Biochemist: The target is ribosome hibernation promoting factor: MKVNVQAPNFTAKEELLLFVKKRLSKLEQFYDKIVFADVFLKVQKTSEKENKIVEVLLSVPGGDIMVKKEAKTFEAAVDEASRALERQLKKRKQKEKSYL

The starting design is an 81-residue minibinder: GARELFDEFDRYMDRVARRYPGAEQVQRYIRYSRRMLRLVLNGQAIDGNPDEKVVVSEAQFAAMIAPARRQLESFMRSADQ

This is the structural model for those sequences.
Amino acid sequence: MKVNVQAPNFTAKEELLLFVKKRLSKLEQFYDKIVFADVFLKVQKTSEKENKIVEVLLSVPGGDIMVKKEAKTFEAAVDEASRALERQLKKRKQKEKSYL
Amino acid sequence: GARELFDEFDRYMDRVARRYPGAEQVQRYIRYSRRMLRLVLNGQAIDGNPDEKVVVSEAQFAAMIAPARRQLESFMRSADQ
Repeated sequence: MKVNVQAPNFTAKEELLLFVKKRLSKLEQFYDKIVFADVFLKVQKTSEKENKIVEVLLSVPGGDIMVKKEAKTFEAAVDEASRALERQLKKRKQKEKSYL
Repeated sequence: GARELFDEFDRYMDRVARRYPGAEQVQRYIRYSRRMLRLVLNGQAIDGNPDEKVVVSEAQFAAMIAPARRQLESFMRSADQ
């Protein structure tokens, strides 16, 4: 699975980019037909503490899946996004088996 | 309506893609934006239950396009440098 990470409004450290790619690559354990993941890391212009945004679009057979999470850190937001995607991928996999 | 707003922005994104053929950030953001907006236009929930349909008003859809256009134009400026 190809994981593409962009940080459009800030300079992301290499360690963060590697964390995102590694965490999201584990999604293949739940569904092996993921084609790619497009990830966008954003910082909101706000004084609020939860201003780190992660948007993830997964290309999968049967239709794309997208989540958007906000948290105090990118690592927390990515983890939340990954868990939500795991749930949706499990549903997609179960639905696929029902057709067979 | 929202469909007309999408079609107009989709045509704009096509023009940008042709103008910036080697700009990887531009191309990837267009792919992302187009797919995301199609999901919303078709009533698919982004952060919720994928089996639930969400209807978005024209004003709400315009509010999604505006920041997408600004972000795309930021990538275009980076590619111009």

Where do they meet?

Structural biologist: Mostly along the target's strands. The binder's second helix lies across target Phe36, Phe40, Leu57 and Met66, with the target's acidic Asp38, Glu55 and Asp64 alongside. The following binder loop reaches target Lys68 and Gln88, and the third helix meets target Pro8. All structures and binding effects here are computed, not measured, and may be mistaken.

Biochemist: True or false: editing the binder with R31A and D47E weakens binding.

Structural biologist: True, it is predicted to weaken. Binder Arg31 originally rests on target Phe36 and forms a salt bridge with target Asp38, while binder Asp47 hydrogen-bonds to the backbone of target Lys68. This candidate cannot be placed reliably, and neither edit can be blamed alone.

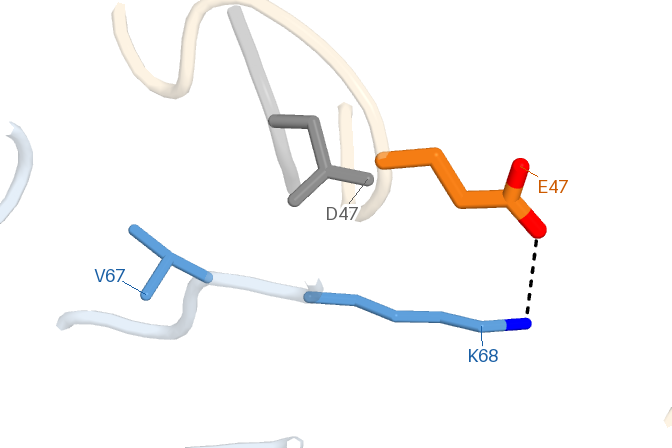
D47E beside target Val67 and Lys68, with the old side chain gray, the new one orange and target residues blue. Dashes in these pictures mark polar contacts in a single prediction; the description keeps to bonds found in a majority of the models.

Biochemist: Should I expect S74A to boost binding?

Structural biologist: No, expect essentially no change. Neither serine nor alanine keeps a steady contact with the target here, so the hydroxyl seems dispensable in this design.

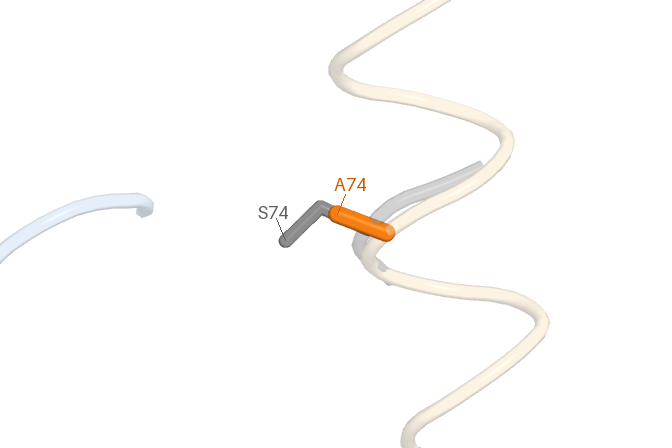
S74A, with no target residue close enough to draw.

Biochemist: Should the candidate with R28N and N49D bind worse than the current lead?

Structural biologist: No, it is predicted to bind about the same. Binder Asn28 gives up arginine's packing against target Asn4 but preserves the hydrogen bond. Binder position 49 merely shifts from grazing target Lys91 to grazing target Gln88.

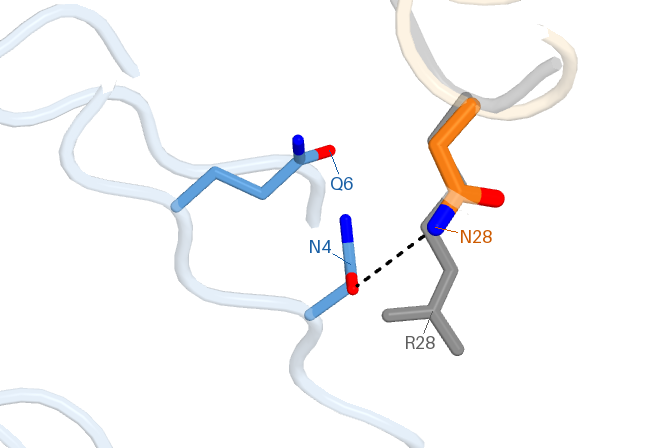
R28N beside target Asn4 and Gln6.

Biochemist: Is R28N with Y29R harmful or helpful?

Structural biologist: Harmful, the prediction suggests. Binder Tyr29 originally packs against target Phe40, and the new arrangement is too uncertain to describe. Since R28N is tolerated in the previous candidate, I suspect the exchange of an aromatic ring for a charge, though Y29R is not isolated.

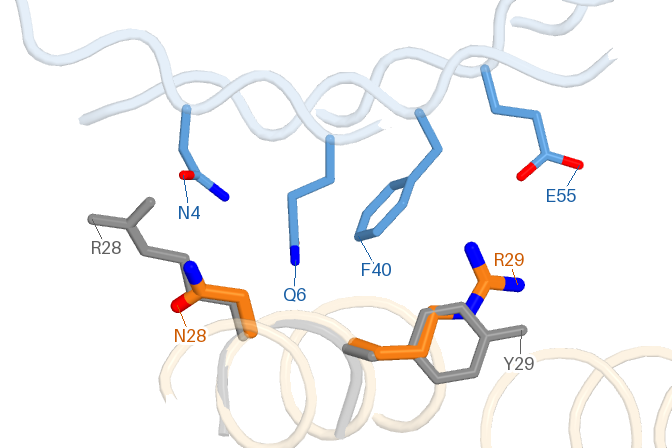
R28N and Y29R with target Asn4, Gln6, Phe40 and Glu55.

Biochemist: Predict the consequence of R35V for target engagement.

Structural biologist: Probably no change in modelled engagement. Binder Val35 loses arginine's salt bridge to target Asp64 and hydrogen bond to target Ser59, but sits against target Leu57 and Met66. That hydrophobic contact, and a new salt bridge from binder Arg28 to target Asp38, may compensate.

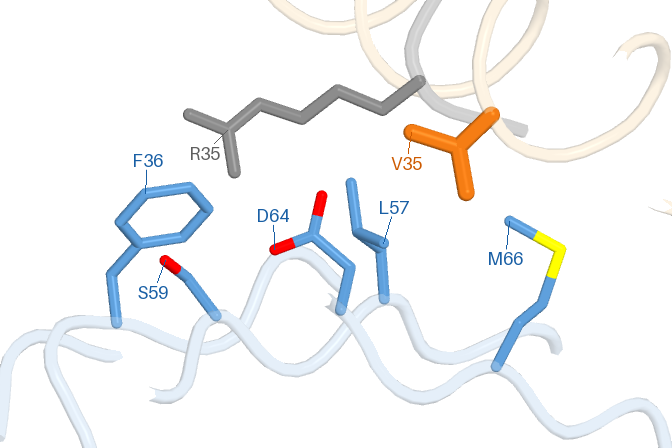
R35V among target Phe36, Leu57, Ser59, Asp64 and Met66.

Biochemist: True or false: P67D makes a weaker binder.

Structural biologist: False, predicted binding strengthens. Binder Pro67 has no lasting target contact, whereas aspartate forms a salt bridge with target Lys42, a plausible source of the gain. Backbone hydrogen bonds also appear from binder Gln25 to target Gln6, and from binder Gly48 to target Met66 and Gln88. This becomes the current lead, carrying P67D forward.

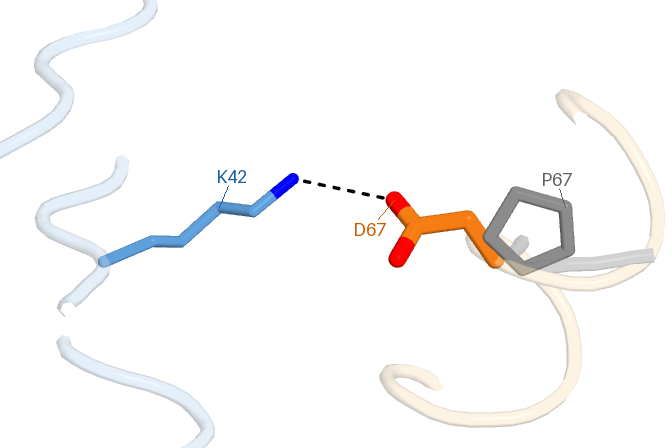
P67D beside target Lys42.

Biochemist: Should I expect R28Q with R31K to boost binding?

Structural biologist: No, expect a large decline. In the current lead, binder Arg28 touches target Asn4 and Gln6, and binder Arg31 engages target Phe36 and Asp38. Lysine keeps the charge but lacks arginine's flat, hydrogen-bonding guanidinium group. That may matter, but with paired edits and no dependable structure, the cause stays open.

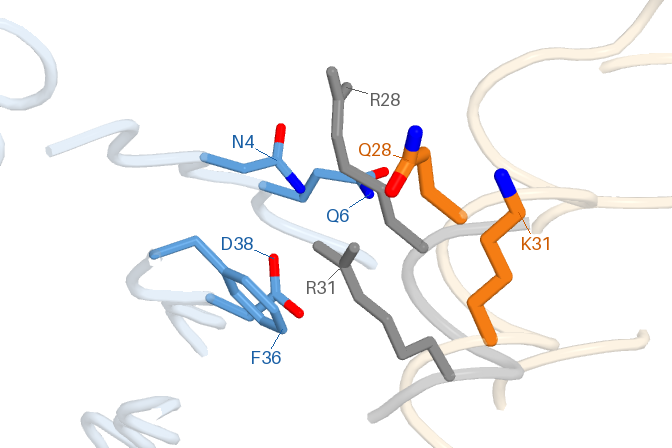
R28Q and R31K with target Asn4, Gln6, Phe36 and Asp38.

Biochemist: In deciding what to keep, should I rank Y29F with R35Y below the current lead?

Structural biologist: Yes, it is predicted to bind worse. Binder Phe29 still meets target Phe40. Binder Tyr35 trades the salt bridge with target Asp64 for a hydrogen bond to its backbone, and contact with target Phe36 for Met66. This candidate alone cannot separate the edits.

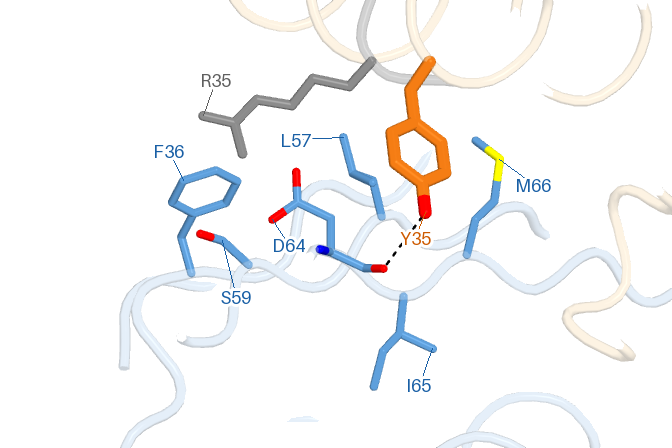
R35Y among target Phe36, Leu57, Ser59, Asp64, Ile65 and Met66.

Biochemist: Is Q25R with R28A harmful or helpful?

Structural biologist: Apparently harmful to computed binding. Binder Arg25 adds a hydrogen bond to target Gln6, but binder Ala28 loses the one to target Asn4 and only skims the surface. Binder Gln71 also leaves target Pro8. The losses may outweigh the gain.

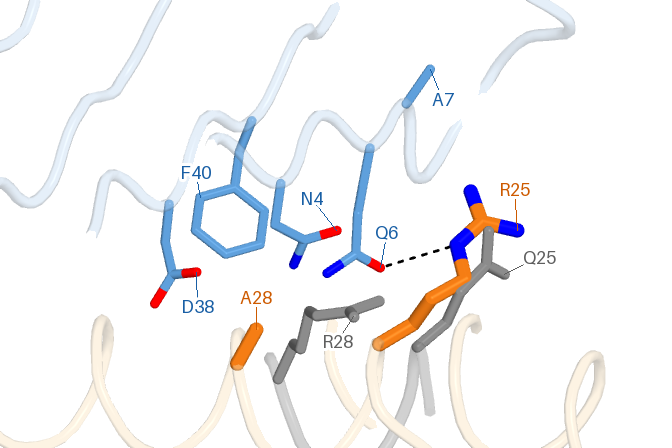
R28A and Q25R with target Asn4, Gln6, Ala7, Asp38 and Phe40.

Biochemist: What do you predict for engagement with P50Y?

Structural biologist: Weaker engagement is expected. Binder Pro50 nestles against target Gln88, while tyrosine finds no stable partner. Binder Gly48 also loses its hydrogen bonds to target Met66 and Gln88, suggesting that proline's rigid ring helps shape this loop.

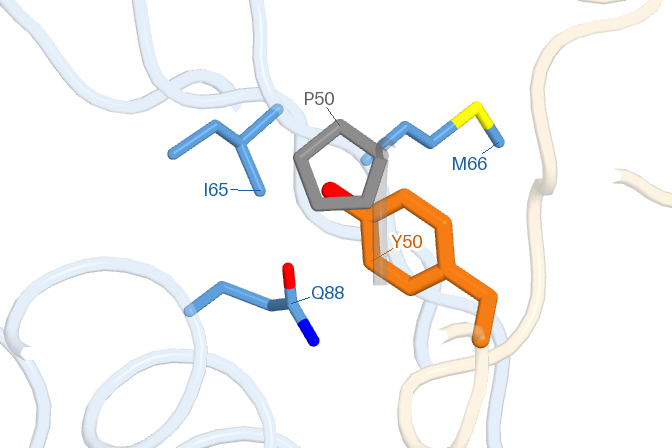
P50Y near target Ile65, Met66 and Gln88, with the old binder laid onto the new pose.

Biochemist: True or false: R31L weakens binding.

Structural biologist: True, according to the prediction. Binder Leu31 keeps neither arginine's packing against target Phe36 nor its salt bridge to target Asp38. Both reach and charge seem useful here, which fits the earlier declines in candidates carrying alanine or lysine.

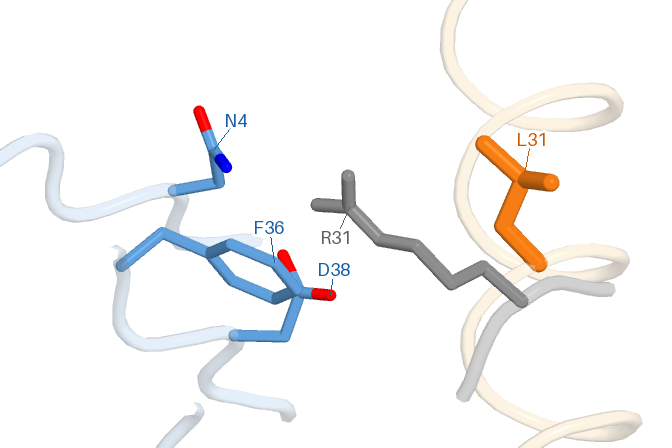
R31L near target Asn4, Phe36 and Asp38.

Biochemist: Should I expect a boost from Q71R?

Structural biologist: No, expect a decline. Binder Arg71 retains glutamine's contact with target Pro8 but brings positive charge close to target Lys42, so repulsion is a likely cause. The binder loop also loses contacts with target Lys68 and Gln88.

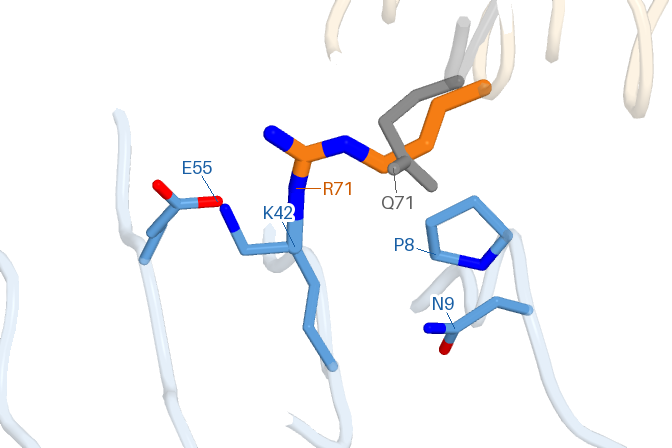
Q71R with target Pro8, Asn9, Lys42 and Glu55.

Biochemist: Should the E24D candidate bind worse than the current lead?

Structural biologist: No, its predicted binding is about the same. Binder position 24 only brushes target Gln6 with either acid, so shortening it probably costs little.

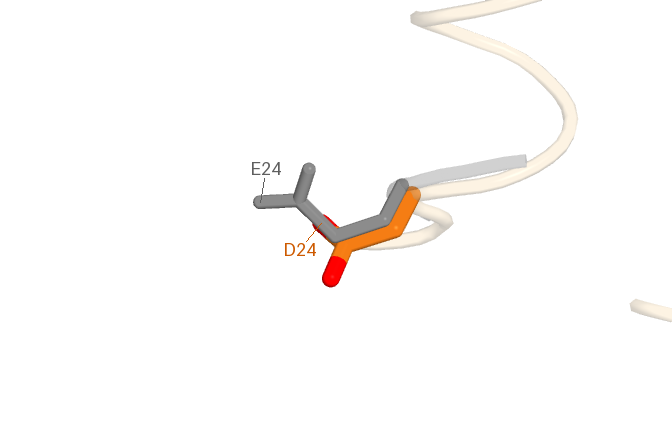
E24D, with no target residue near enough to show.

Biochemist: Is E24A harmful or helpful?

Structural biologist: Neither, by the prediction. Binder Ala24 has the same glancing contact with target Gln6 as glutamate, so the charge appears unnecessary too.

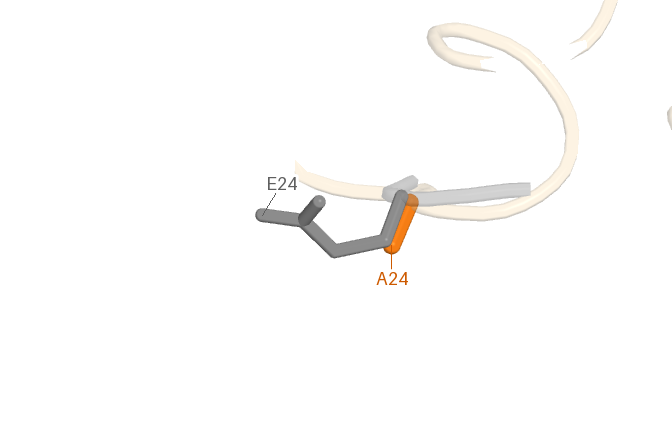
E24A, with no target residue within drawing range.

Biochemist: Predict the consequence of R35Y by itself.

Structural biologist: Probably weaker engagement, as modelled. Binder Tyr35 again lies against target Leu57, Asp64 and Met66 without arginine's salt bridge. Valine also lacks that bridge yet is tolerated in the starting design, so the bulky ring may be the difficulty, although the contacts don't establish it.

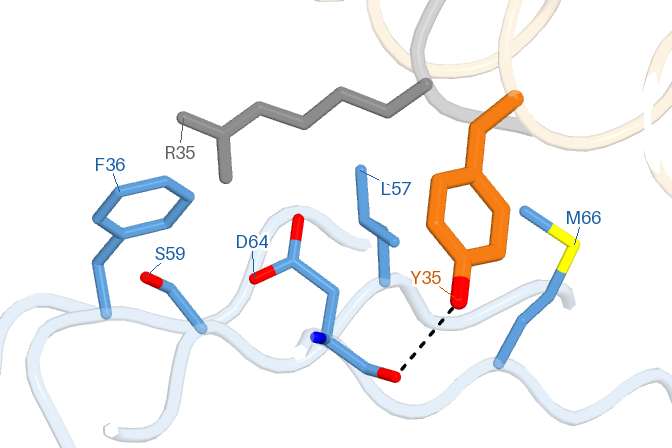
R35Y beside target Phe36, Leu57, Ser59, Asp64 and Met66.

Biochemist: True or false: D47K with F75L makes a weaker binder.

Structural biologist: True, computed binding falls. Binder Phe75 covers target Gln6, Ala7, Pro8 and Phe40, whereas leucine scarcely reaches target Gln6. Binder position 47 goes from fleeting contacts to nothing steady, and binder Ile46 loses its backbone hydrogen bond with target Lys68. Losing the broad ring looks costly, but either edit could contribute.

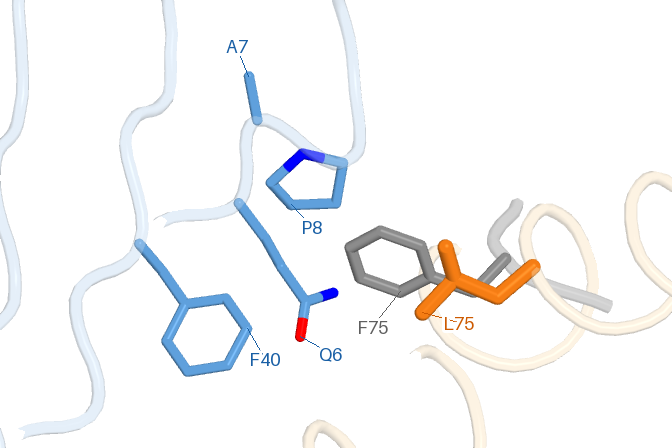
F75L with target Gln6, Ala7, Pro8 and Phe40.

Biochemist: Should I expect N49W with D67V to boost binding?

Structural biologist: No, expect it to drop. Binder Trp49 packs against target Met66 and Lys68, where asparagine made little contact, but binder Val67 cannot keep the salt bridge to target Lys42. The loop also changes partners: binder Asp47 gains bonds to the target while binder Ile46 and Gly48 lose theirs. Either change could explain the result.

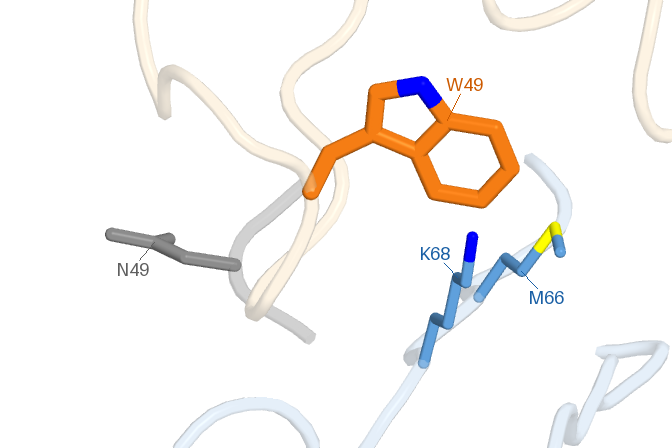
N49W near target Met66 and Lys68, with the old binder superimposed on the new pose.

Biochemist: Should the candidate with Y32L and Q71S bind worse than the current lead?

Structural biologist: No, it is predicted to bind far better, and it takes the lead. Binder Leu32 gives up tyrosine's hydrogen bond to target Glu55 but keeps its packing partners and adds target Val56. Binder Ser71 stays on target Pro8 and hydrogen-bonds to target Lys42, as binder Tyr29 now does. Binder Arg28 replaces binder Arg31 in pairing with target Asp38. Smaller side chains may let the helices settle better, but neither edit can be credited alone.

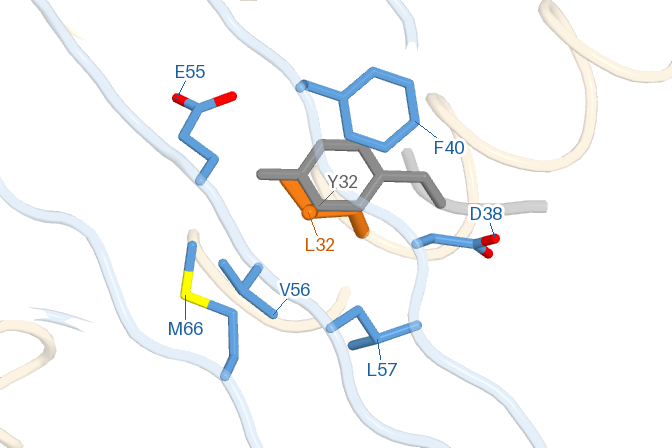
Y32L among target Asp38, Phe40, Glu55, Val56, Leu57 and Met66.

Biochemist: Which candidate ranks highest overall?

Structural biologist: The one carrying Y32L, P67D and Q71S, with a confidently modelled interface and far better predicted binding than the start: GARELFDEFDRYMDRVARRYPGAEQVQRYIRLSRRMLRLVLNGQAIDGNPDEKVVVSEAQFAAMIADARRSLESFMRSADQ

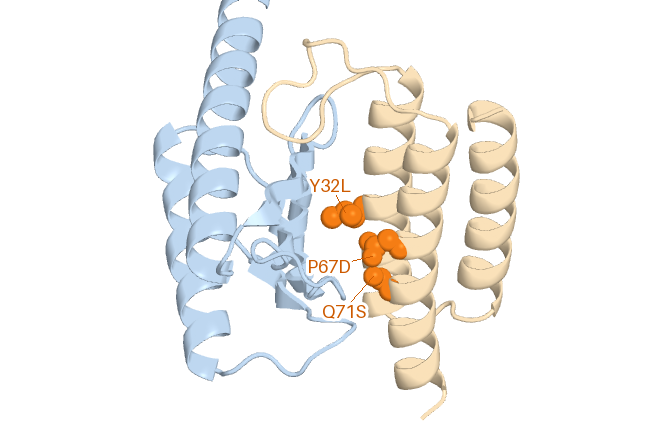
The whole final complex, with the target pale blue, the binder pale orange and side chains that differ from the start as orange spheres.

Biochemist: So what does this target want from a binder?

Structural biologist: The predictions favor a hydrophobic center with complementary polar edges. Binder Tyr29, Leu32, Met36 and Leu39 together cover target Phe40, Leu57 and Met66, while aromatic binder Phe75 spans target Gln6, Pro8 and Phe40. Near target Lys42, they favor an acid at binder position 67 and, at least alongside binder Leu32, a small hydrogen-bonding residue at 71.

They also favor arginine at binder position 31, which ends up paired with target Asp64, and proline at 50 against target Gln88. Binder position 24 is permissive, and in the starting design 28 accepts asparagine and 35 accepts valine. They argue against leucine at binder position 31, tyrosine at 35 or 50, and arginine at 71 beside target Lys42. Less directly, the paired edits caution against removing the binder's aromatic rings at 29 and 75.